The target is an antibiotic biosynthesis monooxygenase from Cupriavidus.

Target sequence: MHTVVRTYSGSGASELFDLLAQHKDEIEPLMREVQGLLSYTLVRGDAGGFSVTTCTDKAGTDESVKVAKTWIAEHATGISVGAPTITEGTVIVQSK

Starting nanobody, numbered sequentially along its chain: EVQLVESGGGVVQPGGSLRLSCAASGSISGINYFAWYRQAPGKQRELVALIGSRVPPKSADSVKGRFTISRVNAKDTVYLQMNSLRPEDTALYYCYMIRFYDGEIASYWGQGTLVTVSS

All structures and outcomes described here are computed predictions, with no experimental measurement behind them.

The edit G52Q, in the binder's CDR2, ranks far worse than the starting design, which remains the parent. Gly52 only grazes target Glu33, and with glutamine in its place the complex cannot be modelled reliably. There may be too little room for a side chain.

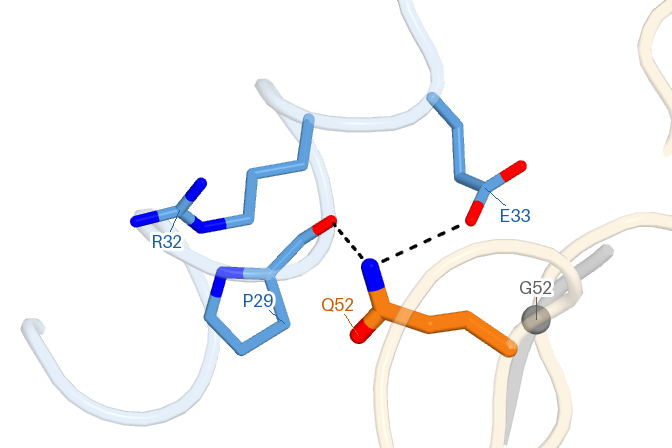
G52Q near target Pro29, Arg32 and Glu33, with the old residue in gray, the new one in orange and the target's residues in blue. Throughout, dashed lines are the polar contacts of just the one model drawn; the description keeps to bonds found in a majority of the models.

In CDR1, Y33N is computed to be unfavorable and is not kept. Tyr33 lies against target Leu30 and Glu33 and hydrogen-bonds to the backbone of Glu26. The variant has no dependable pose, but a small amide probably cannot cover the surface that the ring does.

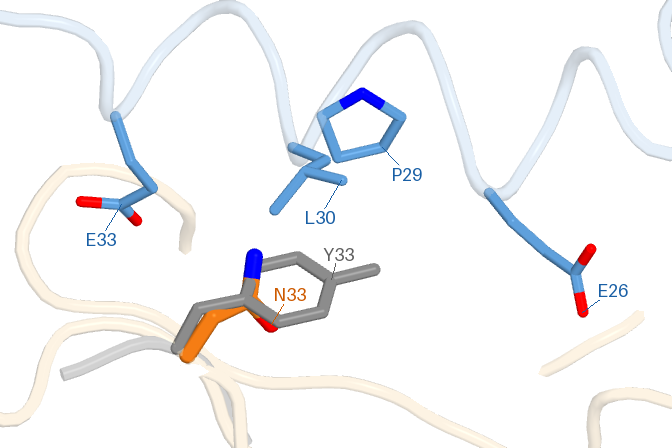
Y33N beside target Glu26, Pro29, Leu30 and Glu33.

The CDR3 variant I105V ranks better and becomes the parent. Ile105 contacts target Lys66, Val67 and Thr70; valine, one carbon smaller, keeps the first two, while binder Glu104 gains a salt bridge to Lys66. The shorter branch may let the loop settle more comfortably against this helix.

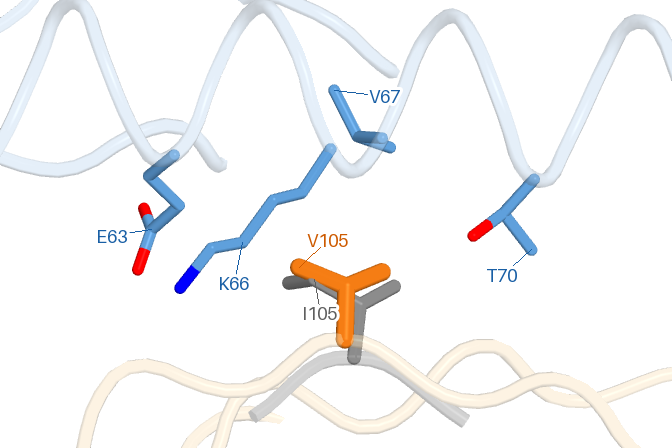
I105V with target Glu63, Lys66, Val67 and Thr70.

At the same position, V105G ranks worse, so valine stays. Glycine gives up the packing against target Lys66 and Val67 and merely brushes Thr70, and the salt bridge from binder Glu104 disappears. The position appears to need some hydrophobic bulk, and glycine may also loosen the loop.

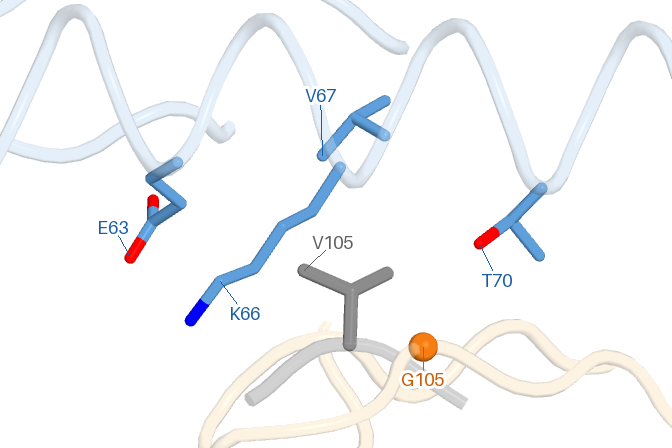
V105G with target Glu63, Lys66, Val67 and Thr70.

Repeated on the parent carrying Val105, Y33N is computed to be strongly unfavorable and is discarded. Here the tyrosine touches target Leu30 and Glu33, whereas asparagine reaches only Glu33. The loss of nonpolar contact with Leu30 is a plausible cause.

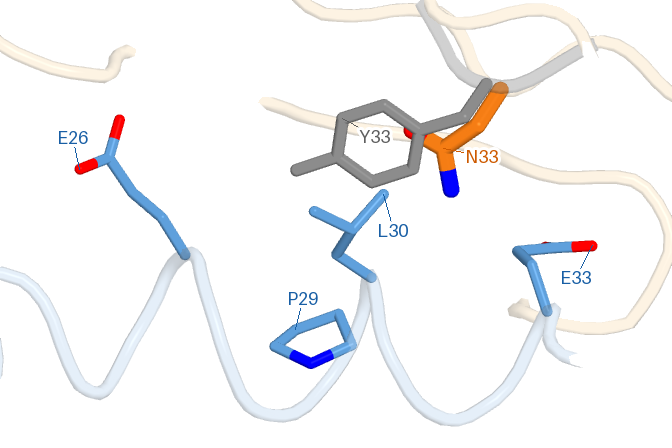
Y33N beside target Glu26, Pro29, Leu30 and Glu33.

G103L, in CDR3, ranks worse and is dropped. Either residue hydrogen-bonds to target Lys66 through its backbone, so the leucine side chain adds no contact of its own. Binder Val55 gains packing against target Arg32, but binder Glu104 loses its salt bridge, perhaps because leucine disturbs a loop shape that glycine allows.

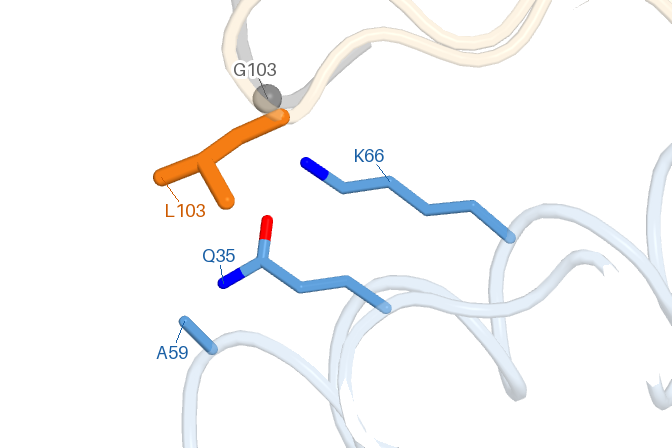
G103L near target Gln35, Ala59 and Lys66.

With R54S in CDR2, the ranking is essentially unchanged, and the parent keeps Arg54. Arginine rests against target Glu33 and hydrogen-bonds to its backbone. Serine replaces these contacts with a side-chain hydrogen bond to Glu33, while the bond from the binder's backbone persists. That shared backbone bond may matter more than the side chain.

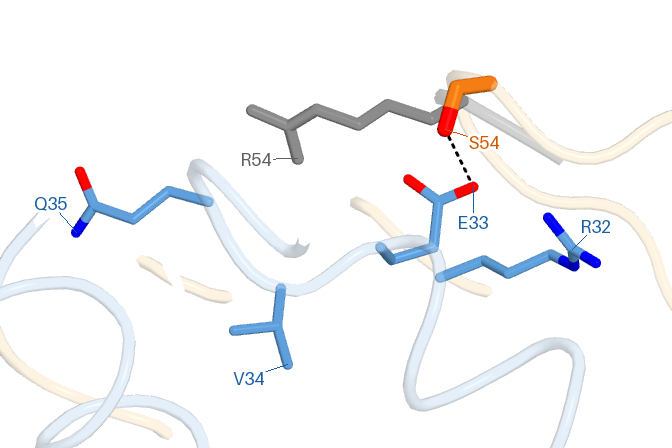
R54S alongside target Arg32, Glu33, Val34 and Gln35.

Y33F, which removes a hydroxyl from the CDR1 ring, is computed to be favorable and is carried forward. Phenylalanine retains the contacts with target Leu30 and Glu33 and extends them to Glu26 and Pro29; binder Phe100 also reaches Leu30. The tyrosine makes no hydrogen bond to the target in this parent, so a wholly nonpolar ring probably suits the proline and leucine patch better.

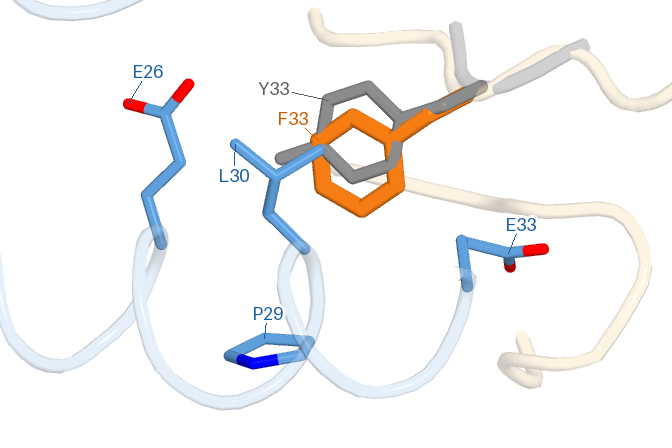
Y33F beside target Glu26, Pro29, Leu30 and Glu33.

The CDR2 edit S53T ranks worse and is not adopted. Threonine preserves the hydrogen bond from its backbone to target Glu33, but binder Ile31 and Phe33 both lose their packing against that glutamate. The added methyl may nudge the neighboring CDR1 out of position.

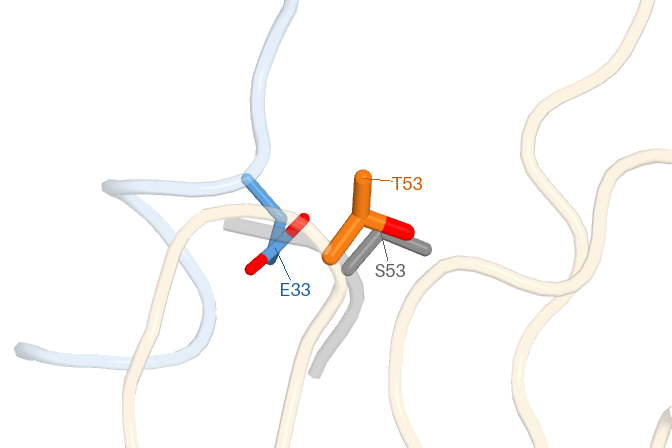
S53T next to target Glu33.

G52N is computed to be highly unfavorable, leaving the parent unchanged. Where glycine hardly meets the target, asparagine hydrogen-bonds to the Pro29 backbone and both bonds to and packs against Glu33. Nearby binder residues gain contacts too, yet Phe33 loses target Glu26 and Glu33, and Ile31 loses Glu33. The new polar contacts seem not to repay the disruption of CDR1 packing.

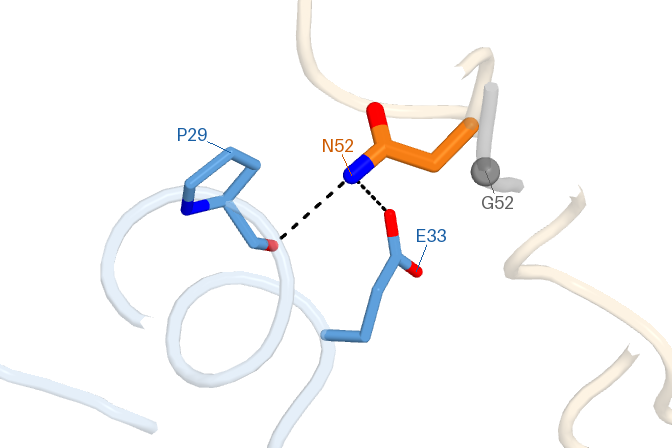
G52N near target Pro29 and Glu33.

A methionine at this CDR2 position, G52M, ranks far worse and is also set aside. Glycine's light touch on target Glu33 gives way to a complex too uncertain to interpret. Since polar and nonpolar replacements fare alike, size or backbone geometry is a likelier obstacle than polarity.

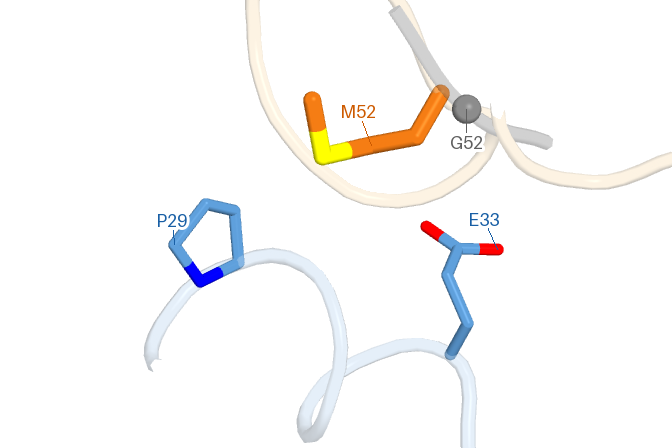
G52M near target Pro29 and Glu33.

Further along CDR2, K58S ranks about level with the parent and is not retained. Lys58 has only marginal contact with target Asp25, and serine has no consistent target contact. Despite their opposite charges, the lysine and aspartate appear to contribute little as a pair.

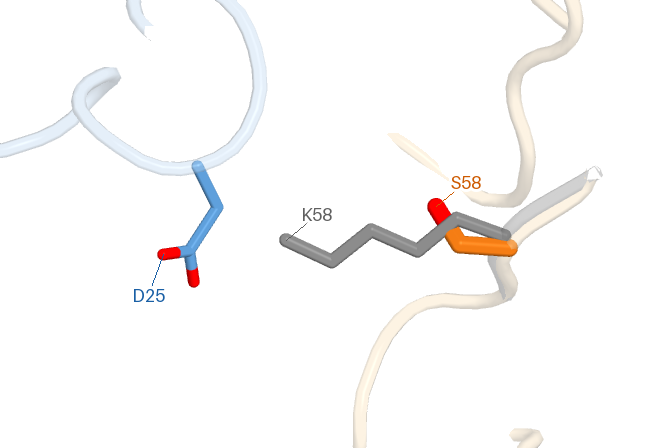
K58S with target Asp25.

K58A is likewise computed to be neutral, and lysine stays. Alanine gives up the same glancing contact with target Asp25 at no evident cost, which supports a peripheral role for this position.

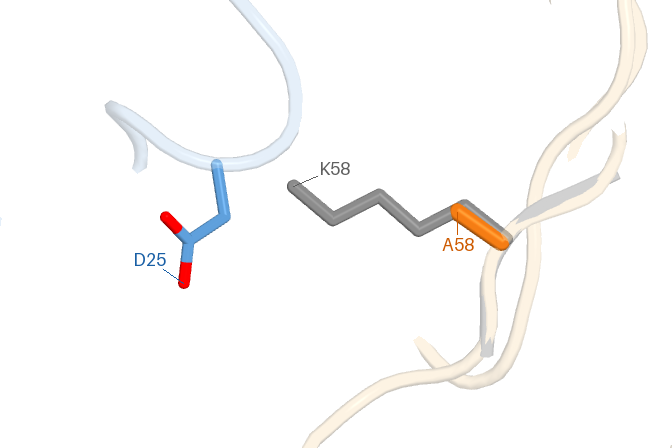
K58A with target Asp25.

The CDR1 variant I31R ranks better and takes over as the parent. Isoleucine simply leans on target Glu33. Arginine hydrogen-bonds to that residue's backbone, lies along Gln35 and forms a salt bridge with Glu63, although binder Phe100 loses contact with target Leu30. Its length and positive charge plausibly suit this acidic region by linking two segments of the target.

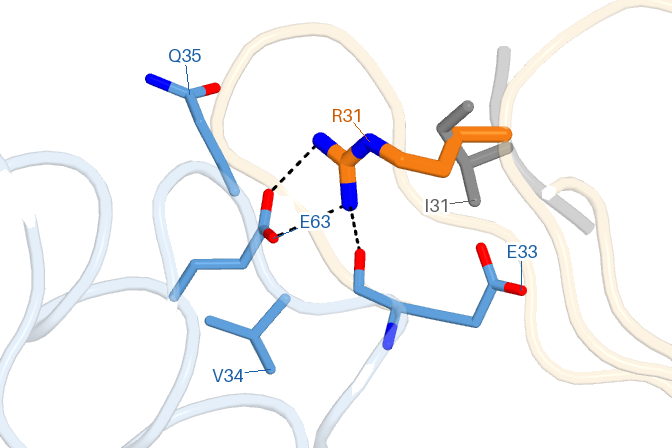
I31R among target Glu33, Val34, Gln35 and Glu63.

In CDR2, V55R is computed to be unfavorable and is not kept. Val55 sits against target Pro29, Arg32 and Glu33 and makes a backbone hydrogen bond to Glu33. Arginine keeps the first two contacts and gains a salt bridge to Glu28, but it loses Glu33 and brings its charge close to target Arg32. Repulsion and the lost Glu33 contacts, including that of binder Phe33, probably outweigh the new bridge.

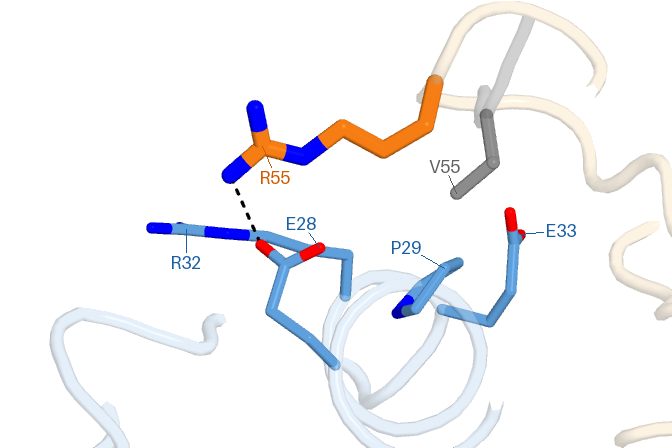
V55R among target Glu28, Pro29, Arg32 and Glu33.

P57A makes no appreciable difference to the ranking, so proline remains. Neither residue at this CDR2 position engages the target consistently. Binder Arg31 loses its packing against target Gln35, apparently with little consequence.

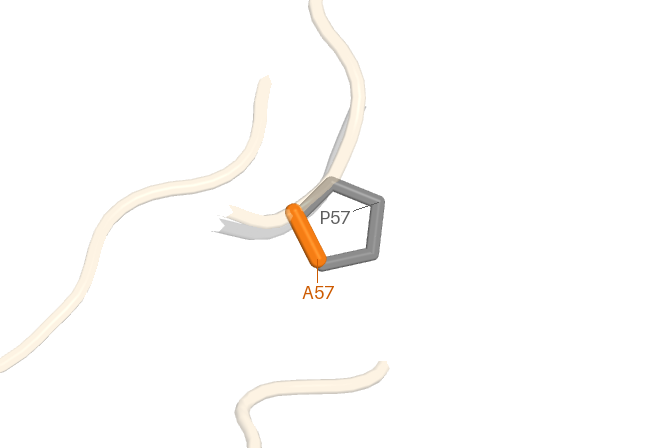
P57A, with no target residue near enough to be drawn.

The CDR3 edit E104G ranks about the same as the parent, which keeps its glutamate. The salt bridge to target Lys66 is reduced to a faint contact, and binder Arg31 again loses target Gln35. The bridge thus seems dispensable here, which cautions against using it alone to explain the earlier outcomes at binder positions 103 and 105.

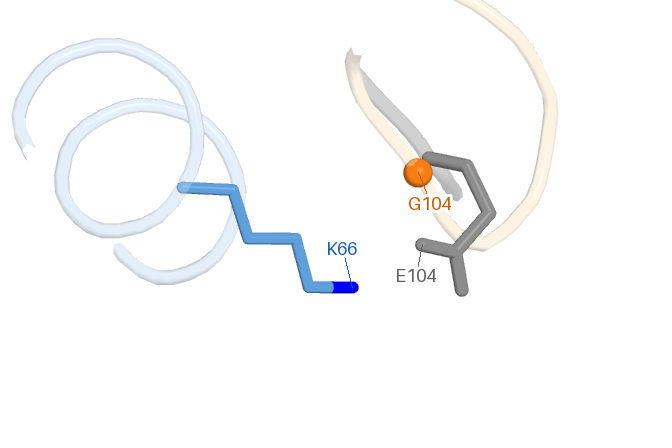
E104G next to target Lys66.

G52I, in CDR2, ranks far worse and is discarded. Isoleucine presses against target Pro29, Arg32 and Glu33, where glycine only skims Glu33. Although some other contacts appear, binder Phe33 loses its packing against Glu33, Arg54 loses its backbone hydrogen bond to it, and Val55 loses Pro29. A side chain here again seems to gain contacts by displacing those of its neighbors.

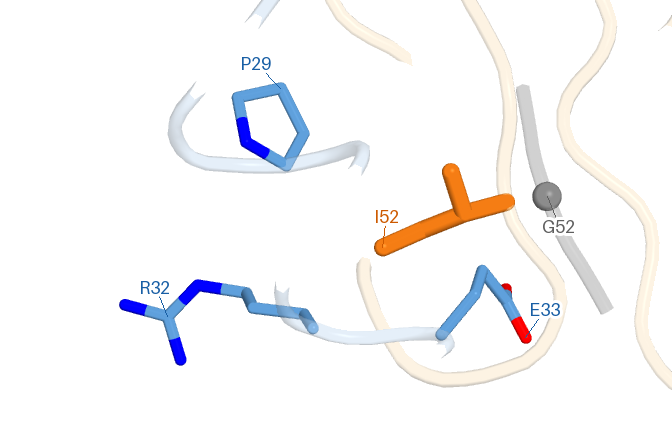
G52I near target Pro29, Arg32 and Glu33.

The best design overall is I31R+Y33F+I105V, which ranks far better than the starting nanobody and has a confidently predicted interface.

Final sequence: EVQLVESGGGVVQPGGSLRLSCAASGSISGRNFFAWYRQAPGKQRELVALIGSRVPPKSADSVKGRFTISRVNAKDTVYLQMNSLRPEDTALYYCYMIRFYDGEVASYWGQGTLVTVSS

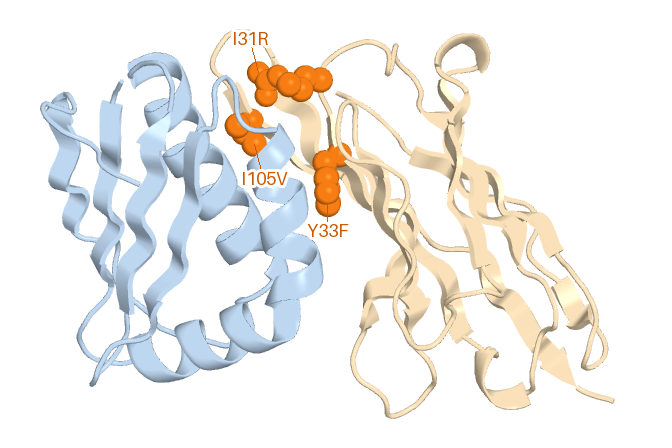
The whole final complex, with the target in pale blue, the binder in pale orange and the side chains that differ from the start as orange spheres.

The predictions favor a binder that fits closely around target Glu33 while covering the nonpolar parts of the adjacent helices. In CDR1, this means a nonpolar aromatic ring at position 33, over target Pro29 and Leu30, and a long cationic side chain at 31 that reaches target Glu63. In CDR2, it means glycine at 52 and compact residues at 53 and 55, with the backbone of 53 to 55 hydrogen-bonding to Glu33. In CDR3, valine at 105 is preferred to isoleucine or glycine against target Lys66 and Val67. Binder Ile98 and Phe100 also cover Val67, while Tyr37, Leu47, Leu50, Tyr96, Ser107 and Trp109 extend the modelled interface across target Glu26, Glu74 and His75, though no variant tests these positions.

The predictions disfavor every replacement tried for binder Gly52, added bulk at 53 or 103, a small polar residue at 33, and arginine at 55 beside target Arg32. The edits tried at 54, 57, 58 and 104 make little difference. On this target, an added hydrogen bond or salt bridge is not expected to improve binding if it costs the close fit around Glu33.